Student: What is the starting design, and how does it sit on its target?
Target sequence: MITIEFNGSAENLDSNANLLQLIELKNLNPKSLALVLNDQVVPRSRWAQIECQQSDKIDIFSAVAGG
Starting design: VH: QVQLVQSGAEVKKPGSSVKVSCKASGGSLIYFGISWVRQAPGQGLEWMGWIATVFGTTNYAQKFQGRVIITADESSNTAYMELNSLKSEDTAVYYCAKDNNFYLVLSPKPPEHGLDIWGQGTMVTVSS VL: DIVLTQTPLSLPVSLGDQASISCRSSQSALHSDGNTYFHWYLQKPGQSPKLLIYKVSNRASGVPDRFSGSGSGTDFTLKISRVEAEDLGVYFCSQLSSSGSITFGAGTKLELK

Predicted structure:
């Protein structure tokens, strides 16, 4: 069990959860999102390969415009 | 609090190019977009395009498609607008502005949409 | 292309007057996501524009409650209940299209009689 900061709020996760699993736990569609881990943009192709760590700061964005 | 500081005024000849910088402080360009808007003397506002670094995307107004290049450098926290093949009618003040055109998912605080913070403007004069 | 038509182009007032500025869009401002991304800006002489109202009727941070916005579809209005000297300048309406383009109106100059 680890604690992360998800979009400014503390969240508890299983210690082996990866970024894609976090997105799926939140019932989000990964195709429309951008993710920042510890102030670094992480491309979608790497989300399944990166495990969440204690105290990670994770910010997930969606766009308003369909441009 | 986010602030946007632009590069200084430029005088250019027709046919040349200009590249205006927009340095952000008080926040990282990862977390917001940058729109570029120009204003010819005595005229209204004209949107040129925007960049969202977190999505890796740009969107250009049709009028400027093919002449404008908007980029961002995350390491220097600076956005750039380059306008090529300058004409006298490109004489204007060029603004960068913080564009809240995306949001944190599942956040209880919705963003203030629109262009909420503007740079001081950069005068570009195109004359022979 | 979207065209925003502001009326009037010039609005002479006395301090304390109520002021009303119209903006009409050539296309519905209803975005494909169900929101209306229609905004108002004020540009004072020698200054950069400043956001006043976003999404039709929401006041930006620090904007006094004498400013209000309303409208839907193609017709939008900005009202100032009691004009103060700091409110003088040029007001622009703005619309975000579903394709992600931003359009501005030509502006309305609010000025003293």
């Amino acid at each position: 069990m680890i604690t992360i900061e998800f979009n400014g709020s503390a969240e508890n996760l299983d210690s082996n959860a990866n970024l894609l699993q976090l997105i799926e736990l939140k019932n989000l569609n990964p195709k429309s999102l951008a993710l920042v881990l510890n102030d670094q943009v992480v491309p979608r192709s790497r989300w399944a390969q990166i495990e969440c760590q204690q105290s990670d700061k994770i910010d997930i964005f969606s766009a308003v415009a369909g441009g | 609090q986010v602030q946007l500081v632009q590069s200084g005024a430029e005088v250019k000849k027709p046919g040349s190019s200009v590249k205006v910088s927009c340095k952000a402080s008080g926040g990282s360009l990862i977390y917001f977009g940058i729109s570029w808007v120009r204003q010819a003397p005595g005229q209204g506002l004209e949107w040129m395009g925007w960049i969202a670094t977190v999505f890796g995307t740009t969107n250009y107004a049709q009028k400027f498609q093919g002449r404008v290049i908007i980029t961002a450098d995350e390491s220097s926290n600076t956005a750039y607008m380059e306008l090529n093949s300058l004409k006298s009618e490109d004489t204007a003040v060029y603004y960068c502005a913080k564009d809240n055109n995306f949001y944190l998912v599942l956040s209880p605080k919705p963003p203030e949409h629109g262009l909420d913070i503007w740079g001081q403007g950069t005068m570009v004069t195109v004359s022979s | 292309d979207i065209v925003l038509t502001q009326t009037p182009l010039s609005l002479p007032v006395s301090l304390g007057d109520q002021a009303s500025i119209s903006c009409r869009s050539s296309q519905s401002a209803l975005h494909s996501d169900g929101n209306t991304y229609f905004h108002w800006y004020l540009q004072k002489p020698g200054q950069s524009p400043k956001l006043l109202i976003y999404k039709v009727s929401n006041r930006a941070s620090g904007v006094p409650d004498r400013f209000s916005g309303s409208g839907s579809g193609t017709d939008f209005t900005l009202k100032i209940s009691r004009v103060e000297a700091e409110d003088l300048g040029v007001y622009f309406c703005s619309q975000l299209s579903s394709s992600g383009s931003i359009t501005f109106g030509a502006g309305t100059k609010l000025e003293l009689k």

Tutor: It is an antibody Fv against the sulfur carrier protein ThiS from Shewanella, numbered sequentially along each chain. Every structure and binding effect here is computed, not measured. Heavy CDR-H3 runs along the target's Ile60 to Val64, making backbone hydrogen bonds. Heavy Tyr31, Val54 and Phe55 gather around target Phe61, and light Tyr37 touches target Val64.

Student: Does the heavy Leu106→Lys variant still hold onto the target as well as before?

Tutor: Yes, about as well in the prediction, so the start remains the running best. This CDR-H3 leucine lies against target Phe6 and Lys26. Lysine gives up those contacts but hydrogen-bonds to the Lys26 backbone, apparently an even trade.

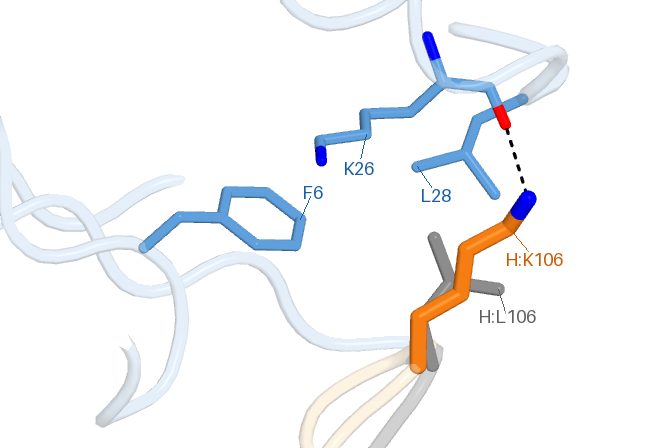
Heavy Leu106→Lys, with the old side chain gray, the new one orange, and target Phe6, Lys26 and Leu28 blue. These views use one predicted model apiece and draw its polar contacts as dashes; the description keeps to bonds found in a majority of the models.

Student: How would you characterise the impact of heavy Ile30→Pro on the bound state?

Tutor: The modelled bound state is essentially unaltered, and isoleucine stays. In CDR-H1, it rests on target Val36 and Val41, while proline only grazes them and Asp39. That hydrophobic contact seems to contribute little.

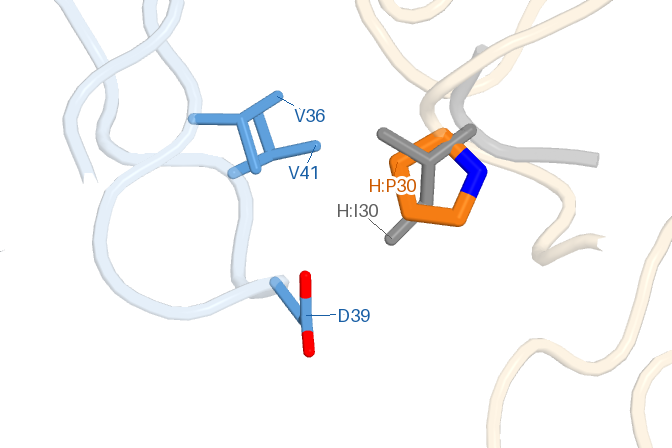
Heavy Ile30→Pro beside target Val36, Asp39 and Val41.

Student: Rate heavy Ser28→Leu: helps, hurts, or neutral?

Tutor: It is predicted to help, and becomes the running best. Serine, in CDR-H1, has no lasting contact, whereas leucine reaches target Asp39. Heavy Tyr31 also settles against Asp39, though heavy Ile30 leaves target Val36. The larger side chain probably improves the fit around Asp39.

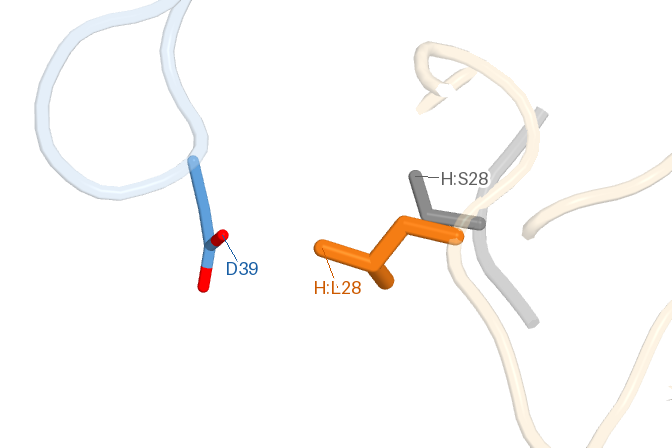
Heavy Ser28→Leu beside target Asp39.

Student: Does heavy Phe55→Tyr weaken binding?

Tutor: Yes, it is predicted to, so phenylalanine stays. Its CDR-H2 ring nestles among target Leu33, Ala34, Phe61, Ser62 and Ala63. Tyrosine adds hydrogen bonds to the backbone of Ser32, Phe61 and Ala63, but loses the close packing with Phe61 and Ser62. Elsewhere, heavy Ile30 gains contact with target Val41, and heavy Tyr31 loses a hydrogen bond to target Lys57. Accommodating the hydroxyl may cost more than its bonds repay.

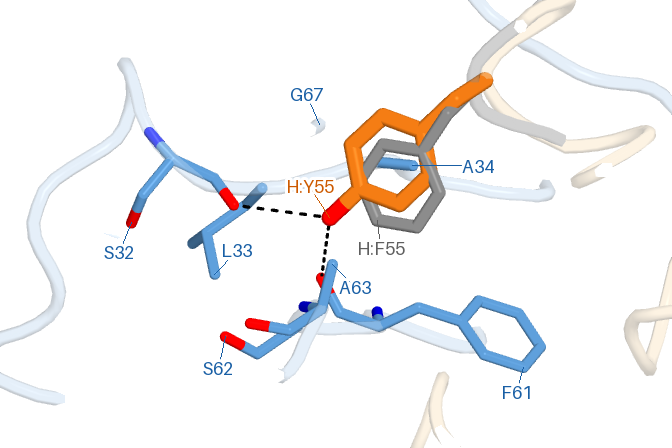
Heavy Phe55→Tyr among target Ser32, Leu33, Ala34, Phe61, Ser62 and Ala63.

Student: Is the heavy Tyr31→Ile variant worse at binding the target than the running best?

Tutor: Yes, it is predicted to be far worse, and is dropped. This CDR-H1 tyrosine lies across target Val36, Asp39, Asp59 and Phe61, hydrogen-bonding to Asp39 and Lys57. With isoleucine, the antibody cannot be placed reliably, so its new contacts are unknown. Presumably this mixed polar and hydrophobic patch needs the ring, the hydroxyl or both.

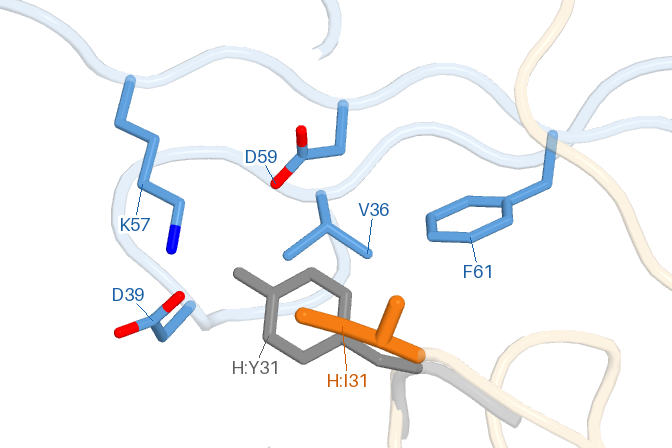
Heavy Tyr31→Ile with target Val36, Asp39, Lys57, Asp59 and Phe61.

Student: Does the heavy Pro110→Asn variant hold on as well as the running best?

Tutor: Yes, and even better by prediction, so it is carried forward. Neither residue steadily touches the target here, so contacts do not explain the gain. Removing proline's backbone constraint might let CDR-H3 settle differently.

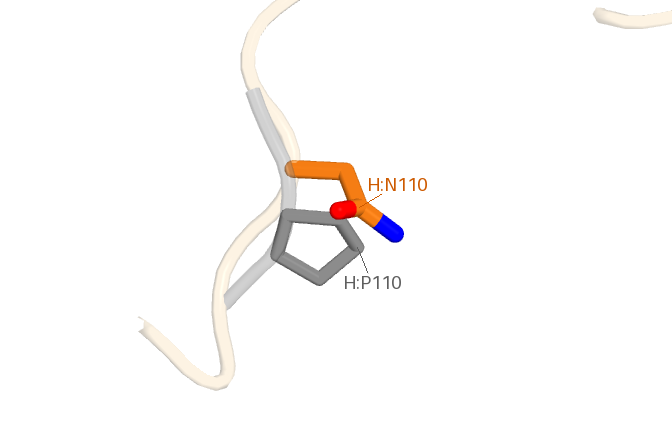
Heavy Pro110→Asn, with no target residue close enough to draw.

Student: What does heavy Tyr103→Pro do to the bound state?

Tutor: The computed bound state is destabilised, and tyrosine stays. This CDR-H3 residue shares a backbone hydrogen bond with target Ser62 and touches Ser62, Ala63 and Val64. Proline keeps only the Val64 contact. It has no backbone NH to donate and restricts the chain's shape, which probably spoils the pairing.

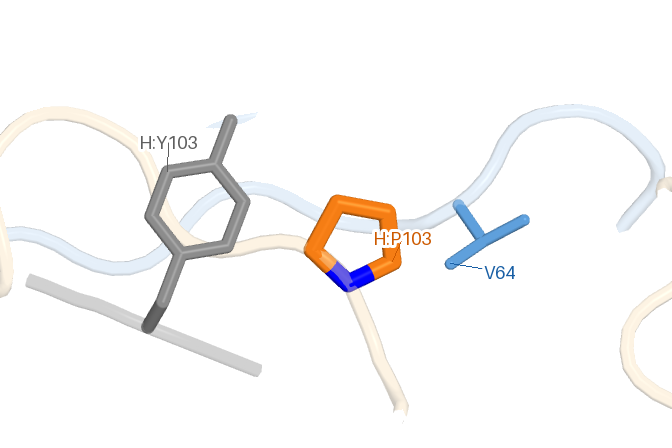
Heavy Tyr103→Pro near target Val64, with the old binder laid onto the new pose.

Student: Does heavy Leu104→Arg help, hurt, or make no difference?

Tutor: It helps in the prediction, giving a new running best. Leucine, in CDR-H3, sits against target Asn7, Asp59 and Phe61. Arginine keeps the Asn7 and Phe61 contacts and forms a salt bridge with Asp59. The likely advantage is that its long stem still packs while its charged tip complements the acid.

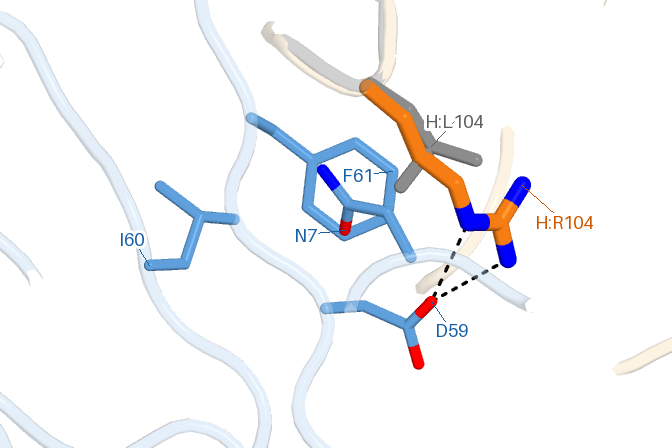
Heavy Leu104→Arg among target Asn7, Asp59, Ile60 and Phe61.

Student: Does heavy Phe32→Tyr weaken binding?

Tutor: No, predicted binding looks unaffected, and the mutation is not kept. Although next to heavy Tyr31 in CDR-H1, neither ring makes a lasting target contact, so the hydroxyl seems to have nothing to add.

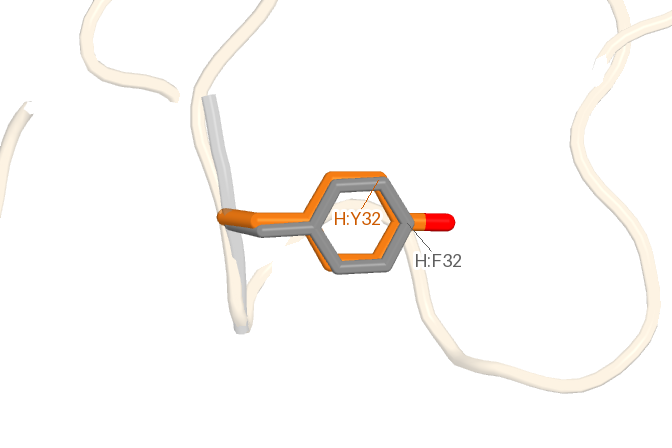
Heavy Phe32→Tyr, with no target residue within drawing range.

Student: Is a variant with heavy Val54→Asp, light Tyr37→Phe and light Gly100→Thr worse at binding than the running best?

Tutor: Yes, its predicted binding is far worse, and all three are discarded. Beforehand, heavy Val54 in CDR-H2 touches target Ala34 and Phe61, light Tyr37 in CDR-L1 touches target Val64, and light Gly100 in CDR-L3 shares a backbone hydrogen bond with target Gly66. Afterwards, no dependable bound arrangement emerges. Aspartate could be costly on a hydrophobic patch, and threonine could disturb a backbone suited to glycine, but this trial cannot assign blame.

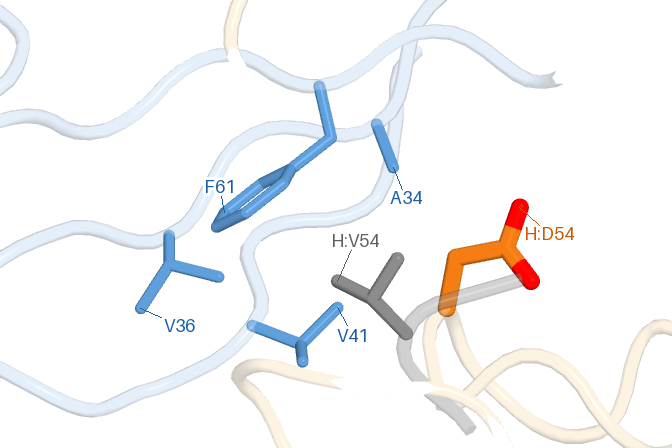
Heavy Val54→Asp with target Ala34, Val36, Val41 and Phe61.

Student: Does the heavy Pro108→Gly variant still hold onto the target as well?

Tutor: Yes, it is expected to hold about as well, and the running best is unchanged. Neither residue at this CDR-H3 position steadily engages the target, and the extra flexibility brings no evident benefit.

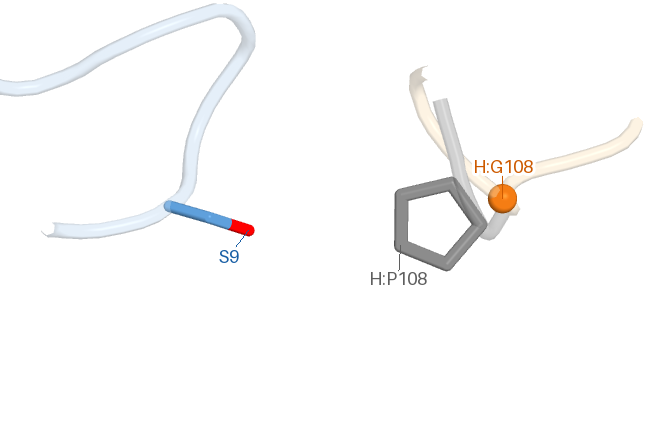
Heavy Pro108→Gly near target Ser9.

Student: How do heavy Tyr103→Val, Pro108→Gly and Gly114→Lys together affect the bound state?

Tutor: The modelled bound state is stabilised, and all three CDR-H3 mutations are carried forward. Val103 keeps the backbone hydrogen bond with target Ser62 but sheds tyrosine's packing with Ser62, Ala63 and Val64. Heavy positions 108 and 114 have no steady contact before or after.

The surroundings shift too. Heavy Phe102 and Pro111 gain contact with target Ala63, and heavy Ile30 with target Val36. Heavy Asn101 and light Tyr37 let go of target Val64, and heavy Tyr31 loses its bond to target Lys57. Pro108→Gly was neutral alone, but no single mutation can be credited. Set beside the proline trial, this suggests that backbone pairing at heavy 103 matters more than the ring.

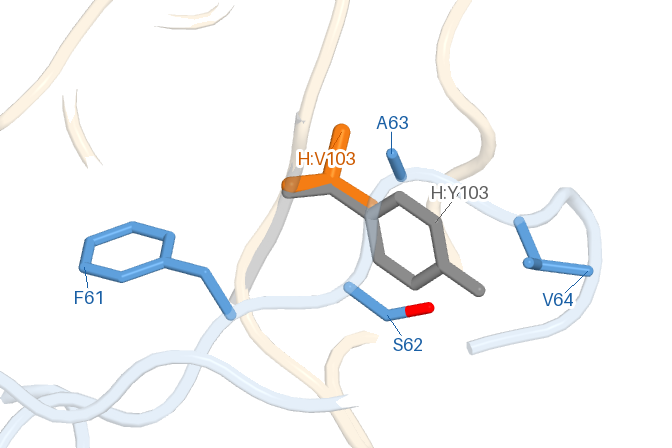
Heavy Tyr103→Val beside target Phe61, Ser62, Ala63 and Val64.

Student: Rate heavy Phe102→Val, Val103→Tyr and Asn110→Lys together: helps, hurts, or neutral?

Tutor: The set is predicted to hurt, and is not kept. Phe102 spans target Phe61 and Ala63, while valine reaches only Phe61. Tyr103 retains the backbone bond and adds contact with target Ser62. Asn110, which by now touches target Ala65 and hydrogen-bonds to the Gly66 backbone, gives way to a lysine with no steady contact. Heavy Val105 also loses target Phe61, and heavy Pro111 loses target Ala63. A looser fit along the target's tail is plausible, though the mutations' effects cannot be separated.

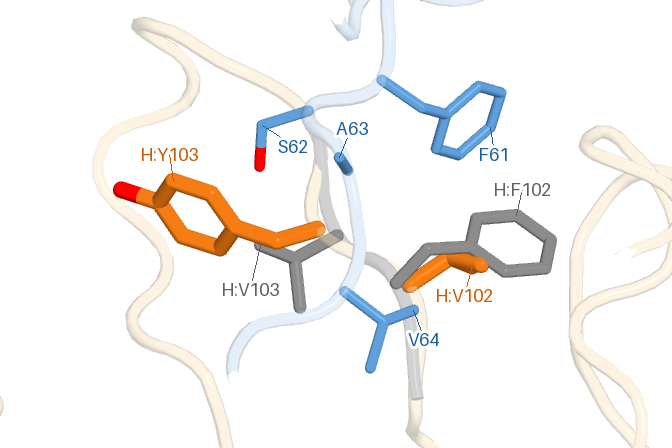
Heavy Val103→Tyr and Phe102→Val beside target Phe61, Ser62, Ala63 and Val64.

Student: Does heavy Leu28→Tyr weaken binding?

Tutor: No, computed binding is about the same, so leucine stays. Both side chains rest against target Asp39. Heavy Ile30 picks up target Gln40 and heavy Glu74 picks up target Val41, without a clear gain. Given the earlier serine, reaching Asp39 seems to matter more than which large side chain does it.

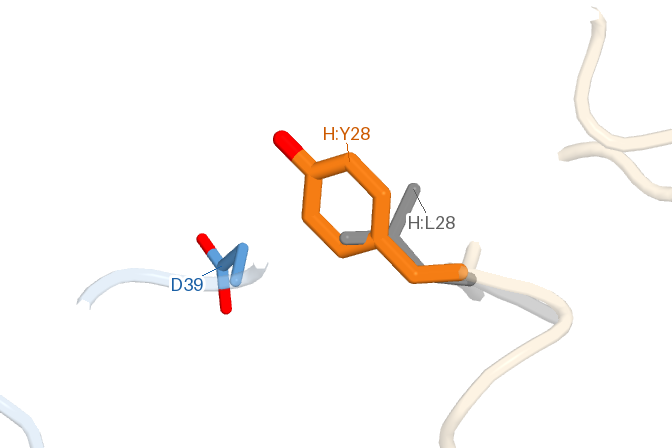
Heavy Leu28→Tyr beside target Asp39.

Student: Is the heavy Leu106→Trp variant worse at binding than the running best?

Tutor: Yes, it is predicted to be worse, and leucine stays. Leucine now fits against target Phe6, Lys26 and Leu28, while tryptophan keeps only the latter two. Lysine also lost Phe6, in an earlier design and without penalty, so that loss may not be the whole reason. The rigid, bulky ring may fit poorly, and it offers no compensating hydrogen bond.

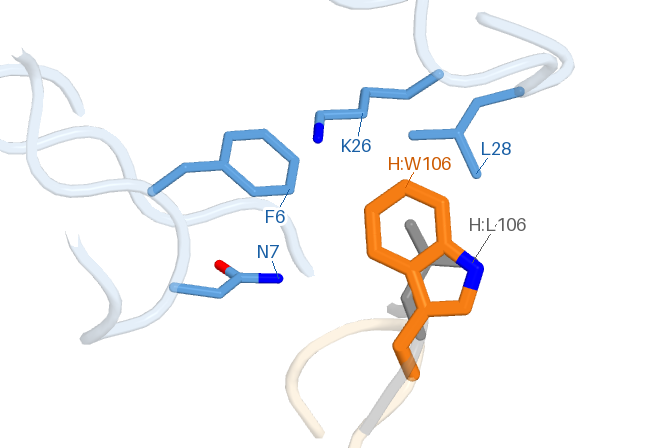
Heavy Leu106→Trp among target Phe6, Asn7, Lys26 and Leu28.

Student: Which design is best overall?

Tutor: The one carrying heavy Ser28→Leu, Tyr103→Val, Leu104→Arg, Pro108→Gly, Pro110→Asn and Gly114→Lys, with the light chain unchanged. It is predicted to bind far better than the start, with a confidently modelled interface.
Final design: VH: QVQLVQSGAEVKKPGSSVKVSCKASGGLLIYFGISWVRQAPGQGLEWMGWIATVFGTTNYAQKFQGRVIITADESSNTAYMELNSLKSEDTAVYYCAKDNNFVRVLSGKNPEHKLDIWGQGTMVTVSS VL: DIVLTQTPLSLPVSLGDQASISCRSSQSALHSDGNTYFHWYLQKPGQSPKLLIYKVSNRASGVPDRFSGSGSGTDFTLKISRVEAEDLGVYFCSQLSSSGSITFGAGTKLELK

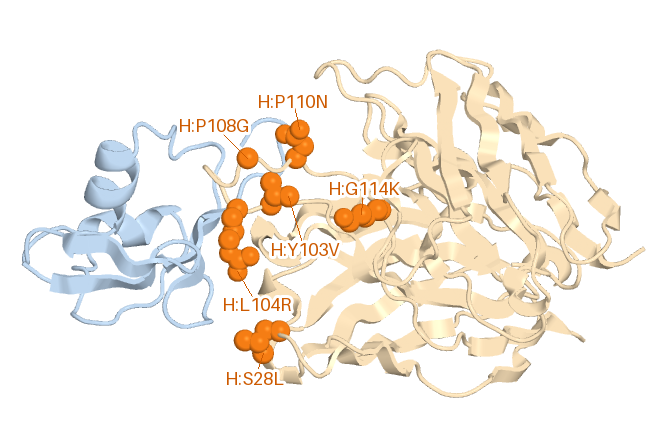
The whole final complex, with the target pale blue, the binder pale orange, and side chains that differ from the start as orange spheres.

Student: What does this target want from a binder?

Tutor: The predictions favor hydrophobic cover around target Phe61, from heavy Tyr31, Val54, Phe55 and Phe102, with Tyr31 also hydrogen-bonding to target Asp39. They favor backbone pairing of heavy 103 and 105 with target Ser62 and Ile60, and arginine at heavy 104 to meet target Asp59. Heavy 28 does best with a side chain large enough to reach Asp39. Asparagine suits heavy 110, where it ends up beside target Ala65 and Gly66, and leucine or lysine suits heavy 106.

On the heavy chain, they argue against isoleucine at 31, tyrosine at 55, proline at 103 and tryptophan at 106. Aspartate at 54 and valine at 102 are suspect, but appear only alongside other mutations. Extra hydrogen bonds seem a poor bargain where they displace close packing against target Phe61.